# Fitting a minibinder to a TfoX/Sxy family protein

How do you cover a greasy patch of protein when it is surrounded by charge? That is the problem posed by our target, a TfoX/Sxy family protein from Algiphilus sp. Its site mixes aromatic rings and methionines with arginines, lysines and exposed backbone, and polar groups that lose their water generally need new partners.

We start from an 82-residue minibinder, and each mutant is made from the running best and compared with it. All structures and outcomes here come from computation, with nothing measured by experiment.

The target: MNADLQFAQLVADQLSEWAPIRPRRMFGGVGLFREGRMFALVYDGALYFKCNAQNAAAFDAVQAPAFCYHRQGRTIALSYRQAPEAAIDDADDLRGWADHAWRAALSKSHDTN

The starting binder: MPGLSPAERRAALREALRAFREVVREAERLGPRDRELLVMPFLLETDEGQAFLSYVFENARDPGAAYSGDPFIRAYREVVRQ

Structure prediction before any mutation:
């Protein structure tokens, strides 16, 4: 049984009034897709939302950890930040975070060029 | 994405497939555990990776499970089946 998939399904159900959300298994986690575009992921029991300069301050205010990979002896922080635990229990709050993540997912990758 | 012609979108999609295959090839040389360390950042942090994911998940209900003649879905399936 994939606990991350079950958690991702719960998150998708909580967001159902905001948009149809499709959880999809990916490698070691579960991606959350809206309209075919990934805006969040569940990994090792935690929910992460896509971030950019527009929403980073909100995550910084609650000291939300970045999703990280180790690569070549370095830690690589990806553009996803852990959702506050309180938001998971409050569908309206969760929807607000998801909307900011969706807007970040729609923006271009600025620093990769 | 706004501002791209249909021809530009097709070219961007072909580049996304090429880039994905390159990352997968490099990841295979590093070993199975290292595959996710290269492929996930590509998919999550690059415009090519996002284009690849969007195409695959818009064009397949379960892209990791079923055989497909579509080269994007096939490439994705090969990675997730391992």
């Amino acid at each position: 049984m994939n606990a991350d998939l079950q958690f991702a399904q719960l998150v998708a159900d909580q967001l159902s009034e905001w948009a149809p959300i499709r959880p999809r298994r990916m490698f070691g986690g579960v991606g959350l897709f809206r309209e075919g575009r990934m805006f969040a992921l569940v990994y090792d029991g935690a929910l992460y939302f896509k971030c950019n300069a527009q929403n980073a301050a909100a995550f910084d205010a609650v000291q939300a950890p970045a999703f990280c990979y180790h690569r070549q002896g370095r830690t690589i922080a990806l553009s996803y930040r852990q959702a506050p635990e309180a938001a998971i229990d409050d569908a309206d709050d969760l929807r607000g975070w998801a909307d900011h993540a969706w807007r970040a997912a729609l923006s271009k990758s600025h620093d990769t060029n | 994405m706004p501002g791209l012609s249909p021809a530009e979108r097709r070219a961007a999609l072909r580049e996304a497939l090429r880039a994905f295959r390159e990352v997968v090839r490099e990841a295979e040389r590093l070993g199975p555990r290292d595959r996710e360390l290269l492929v996930m950042p590509f998919l999550l942090e690059t415009d090519e990776g996002q284009a690849f994911l969007s195409y695959v998940f818009e064009n397949a209900r379960d892209p990791g499970a079923a055989y497909s003649g579509d080269p994007f879905i096939r490439a994705y399936r090969e990675v997730v089946r391992q």

## E45->M

We begin in the binder's helix 2. E45 lies against target L78 and S79, hydrogen bonding to the serine's side chain and backbone. With methionine here, the modelled interface deteriorates sharply, so we keep the starting design. The mutant cannot be placed reliably on the target, but a likely cause is that methionine cannot replace the carboxylate's hydrogen bonds.

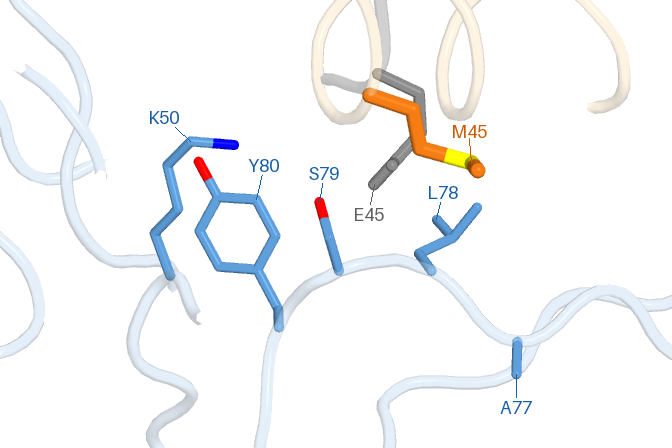
E45->M is shown with the old side chain in gray, the new one in orange, and target K50, L78, S79 and Y80 in blue. Throughout, dashed lines are the polar contacts of just the one model drawn; the description keeps to bonds found in a majority of the models.

## S54->I

In helix 3, binder S54 hydrogen bonds to the backbone of target G36. The isoleucine mutant is expected to be a weaker binder and is set aside. Its placement is too uncertain to read contacts from, though the missing hydroxyl and added bulk plausibly suit this loop poorly.

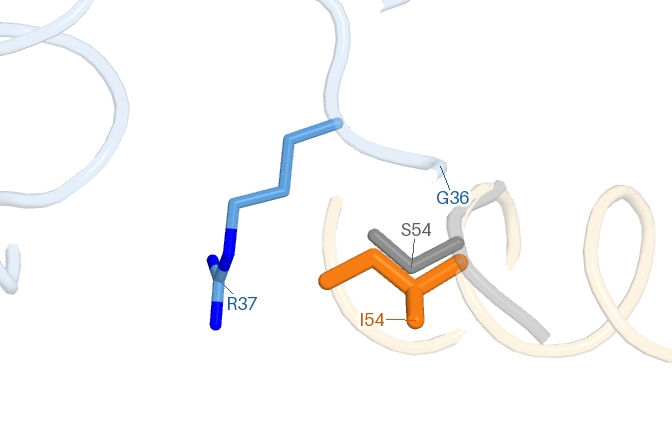
S54->I appears beside target G36 and R37.

## V80->A

Binder V80, in helix 4, rests against target F27. Trim it to alanine and the modelled interface improves, giving us a new running best.

A80 has no consistent target contact, and the binder shifts. Its E36 gains a salt bridge to target R71, and its L37 moves from target Y69 to R74. Binder V39 and P41 leave target F27 and Y69, respectively. The benefit probably comes from this reseating.

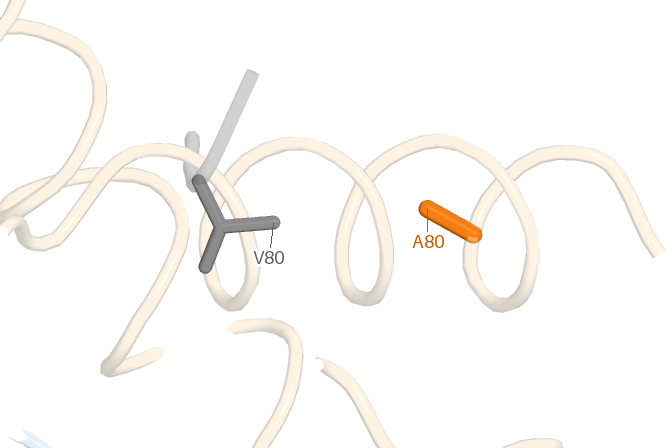
V80->A is shown with the old binder superimposed on the new pose.

## S54->D + G64->D

Here aspartate replaces both binder S54, bonded to target G36, and binder G64, a loop residue grazing target R25 and M26. We expect a much weaker binder, and neither edit is kept.

D54 only brushes target G36 and R37, D64 has no stable partner, and the pose moves. Losing the serine's hydrogen bond would fit both this result and the isoleucine one, but the loop edit may share the blame.

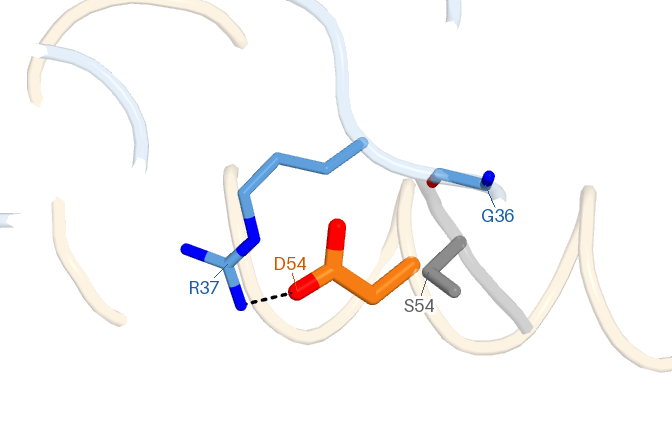
S54->D is drawn with target G36 and R37.

## Q50->M + S68->P

In the running best, Q50 of helix 3 leans on target M38 and hydrogen bonds to its backbone, while binder loop residue S68 skims target F27. With methionine and proline in their places, the modelled interface deteriorates severely, and we drop the pair. No dependable pose emerges. Removing the amide or constraining the loop could each be responsible.

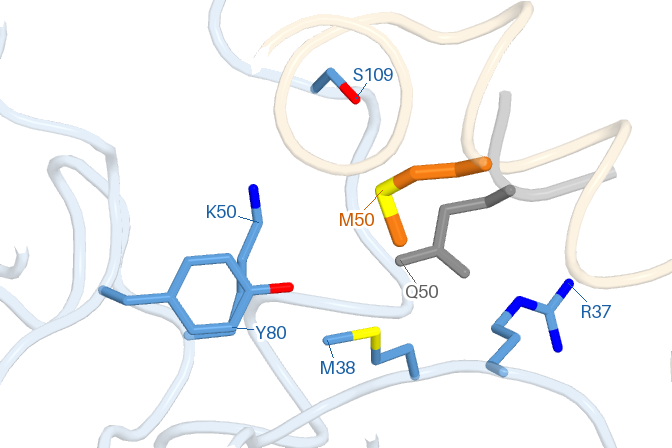
Q50->M is shown among target R37, M38, K50, Y80 and S109.

## P41->I + F72->L

Binder P41, in helix 2, meets target I76, and binder F72, in helix 4, covers target M26 and F27. Changing them to isoleucine and leucine is expected to give a far weaker binder, so the running best stands.

I41 only grazes target I76 and L78, and L72 makes no lasting contact. The binder shifts, and its E45 loses a salt bridge to target K50. Leucine may lack the ring's reach, although we cannot separate the edits.

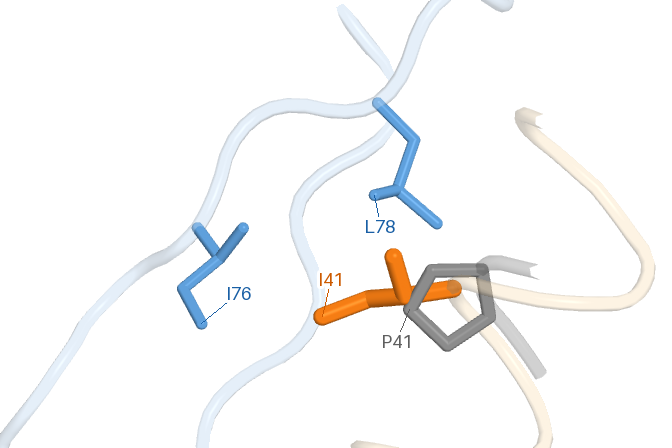
P41->I appears with target I76 and L78.

## G69->A

Binder G69 sits in a loop at the fringe of target F27. When we add a methyl group, the modelled interface improves, and A69 joins A80 in the running best.

Contact with F27 remains faint. Elsewhere, binder D47 trades its hydrogen bond to target S109 for a salt bridge with target R37, which binder Q50 now also touches. Alanine may act indirectly, by restricting the loop's shape.

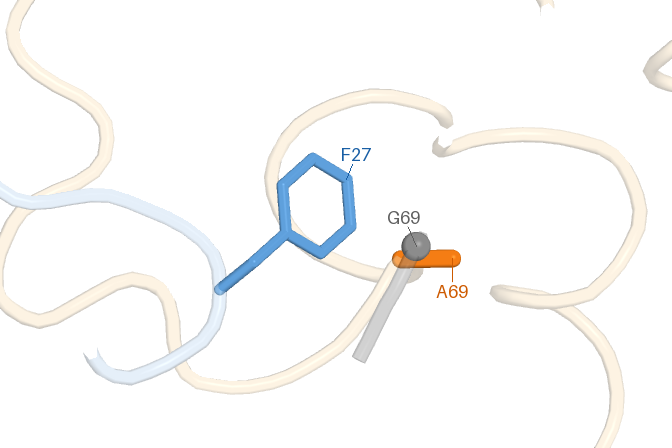
G69->A is drawn next to target F27.

## R33->A

Binder R33, in helix 2, makes a backbone hydrogen bond to target R71. Alanine leaves the modelled interface essentially unchanged and is not adopted. A33 rests against target Q72, and binder L44 picks up target L78. The long, charged side chain seems dispensable.

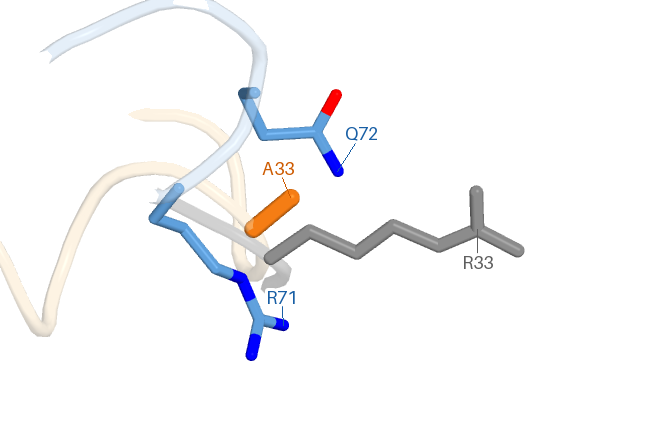
R33->A is shown near target R71 and Q72.

## D34->Y + P41->L

Both edits fall in helix 2, where binder D34 hydrogen bonds to target Q72 and binder P41 contacts target I76. This mutant is expected to be a weaker binder, and we leave it behind.

Y34 and L41 make only glancing contacts. Binder E36 loses its hydrogen bond to target Y69, and binder E45 loses its salt bridge to target K50. That bridge disappears in both mutants that replace P41, hinting that proline shapes the helix usefully, but neither isolates it.

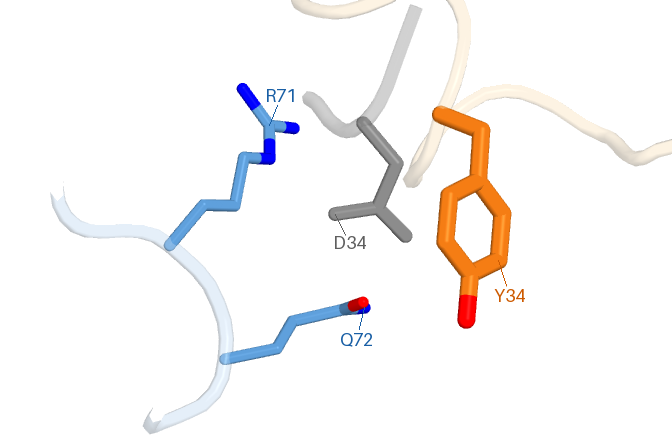
D34->Y appears alongside target R71 and Q72.

## M1->W

At the binder's N-terminus, M1 lightly brushes target E35 and R37. With tryptophan, predicted binding is about the same, and the running best stays. W1 lies against target R37, as aromatic rings often do with arginine, but binder Q50 loses that same partner. Perhaps gain and loss cancel.

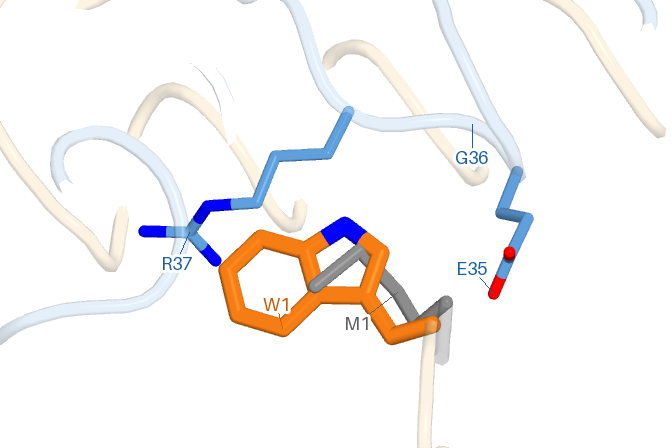
M1->W is drawn with target E35, G36 and R37.

## D47->L

Binder D47, in helix 3, forms a salt bridge with target R37. Put leucine there and the modelled interface deteriorates, so aspartate remains. L47 hardly reaches target R37 or S109, and binder Q50 also lets go of R37. Binder L44 gains target L78, but that apparently cannot repay the lost charge pairing.

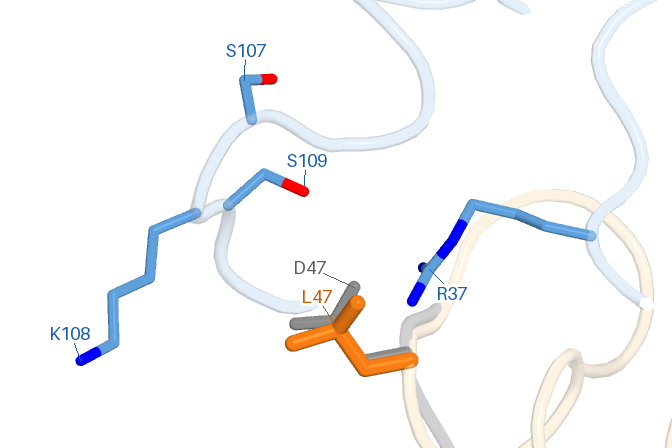
D47->L is shown among target R37, S107, K108 and S109.

## A69->L

We return to the binder loop, where A69 just skims target F27. Enlarging it to leucine is expected to make a much weaker binder, and we keep alanine.

L69 does press against F27, yet the salt bridge from binder D47 to target R37 is lost. Across glycine, alanine and leucine, that bridge appears only with alanine. A methyl group may settle the loop, while a larger group disturbs the fit elsewhere.

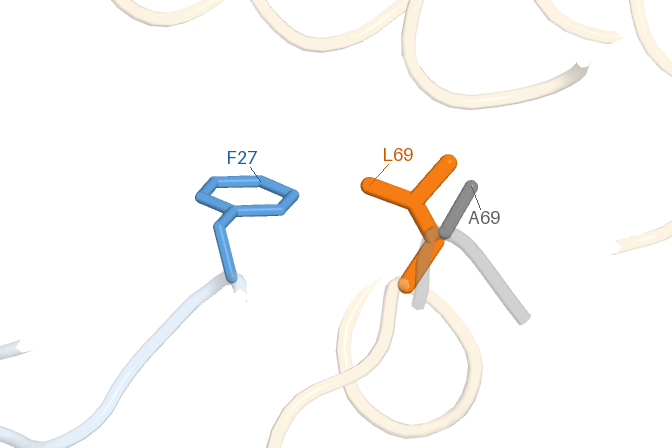
A69->L appears beside target F27.

## A66->T

In the same loop, binder A66 hydrogen bonds to target F27, backbone to backbone. With threonine the modelled interface holds level, and the edit is not carried forward. T66 keeps that bond and adds one to target G28, while binder D47 regains target S109. These extra contacts bring no evident benefit.

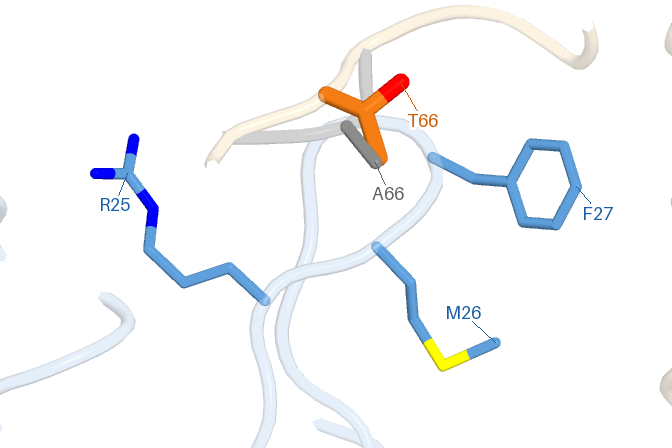
A66->T is drawn with target R25, M26 and F27.

## M1->L + P71->D

Binder M1 has only marginal contact with target E35 and R37, and binder P71, in helix 4, has no regular partner on the target. With leucine and aspartate, the modelled interface improves greatly, and both edits enter the running best.

L1 forms a backbone-to-backbone hydrogen bond with target E35, while D71 stays off the target. Binder L37, V39 and L44 gain contacts with target Y69, F27 and L78, respectively, although binder A66 loses its bond to F27. Better hydrophobic packing along helix 2 may explain the gain, but we cannot credit either edit alone.

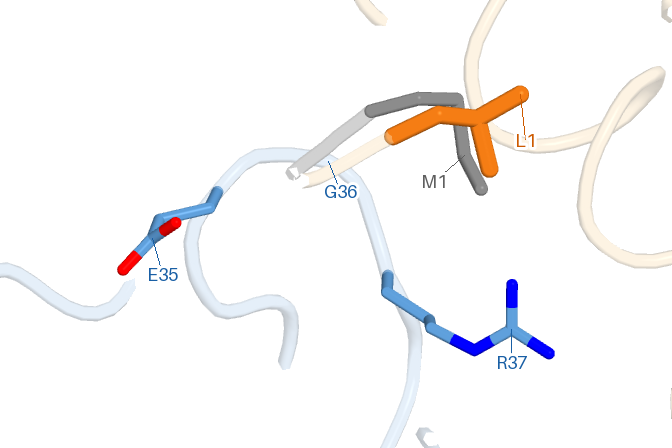
M1->L is shown near target E35, G36 and R37.

## L1->F + F72->W

Now we enlarge binder L1, bonded to target E35, and binder F72, which lies over target M26 and F27. The result is expected to be a far weaker binder and is discarded.

F1 exchanges the E35 bond for contact with target R37. W72 keeps the old ring's partners, but binder P2, L37 and Q50 lose target R37, Y69 and M38, respectively. Since position 1 tolerates tryptophan in an earlier background, crowding at 72 is a reasonable, unproven suspect.

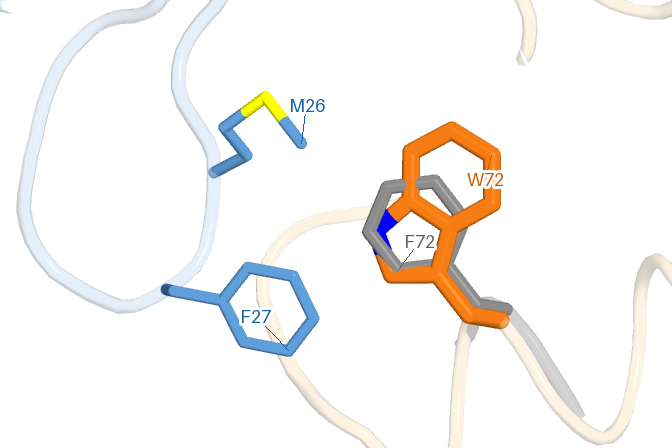
F72->W appears with target M26 and F27.

## E36->D

Binder E36, in helix 2, lies against target F27 and Y69 and forms a salt bridge with target R71. Shortening it makes no appreciable difference to the modelled interface, so glutamate stays. D36 preserves those contacts and hydrogen bonds to Y69, a gain perhaps offset as binder P2 leaves target R37 and L106.

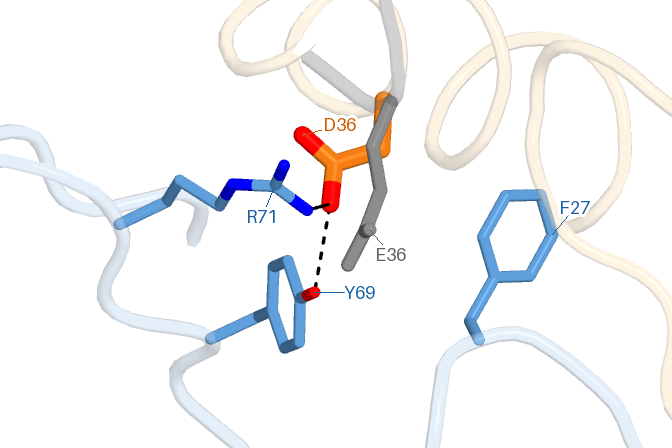
E36->D is drawn among target F27, Y69 and R71.

## E36->I

What if binder E36, paired with target R71, becomes an uncharged isoleucine? The mutant is expected to bind about as well, and the running best is unchanged. I36 still contacts target F27 and Y69, while binder D34 takes over the salt bridge to R71. That handover probably explains the tolerance.

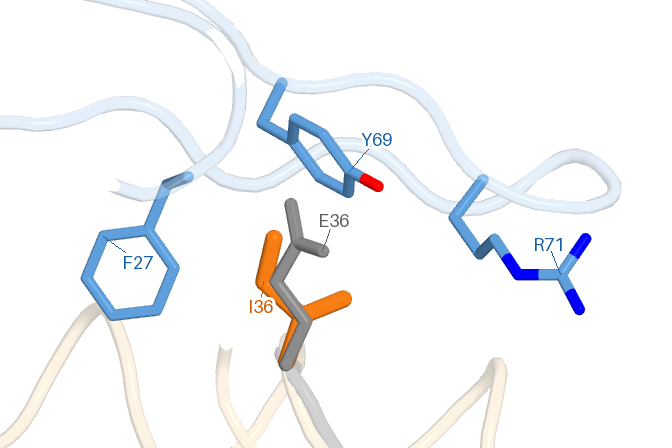
E36->I is shown with target F27, Y69 and R71.

## M1->L + G69->A + P71->D + V80->A

These edits together make the best design overall. Its interface is confidently predicted, and it is expected to be a much stronger binder than the starting design.

The final binder: LPGLSPAERRAALREALRAFREVVREAERLGPRDRELLVMPFLLETDEGQAFLSYVFENARDPGAAYSADDFIRAYREVARQ

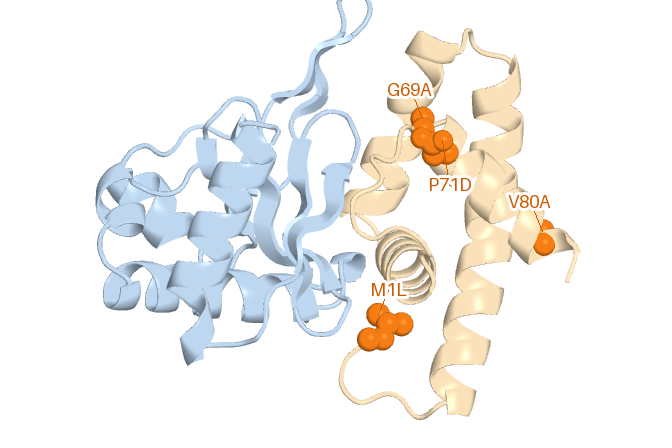
The whole final complex shows the target in pale blue and the binder in pale orange, with side chains that differ from the start as orange spheres.

So what does this target want? The predictions favor a hydrophobic core contact around target M26, F27 and F33, supplied by binder V39, M40, L43, L53, F57 and F72. Binder L37 and L44 extend it toward target Y69 and L78.

Around that core, they favor specific polar partners: glutamate at binder 45 for target K50 and S79, aspartate at 47 for target R37, and serine at 54 for the backbone of target G36. Binder D34, P41, Q50 and F72 also seem worth keeping, though that evidence comes from paired edits. Binder position 33 tolerates alanine, and 36 accepts aspartate or isoleucine.

At the margins, the predictions favor alanine at binder 69 and 80, and L1 together with D71. They argue against making the polar anchors greasy, and against adding bulk at 69 just to reach target F27, since a closer local contact can come with a poorer fit overall.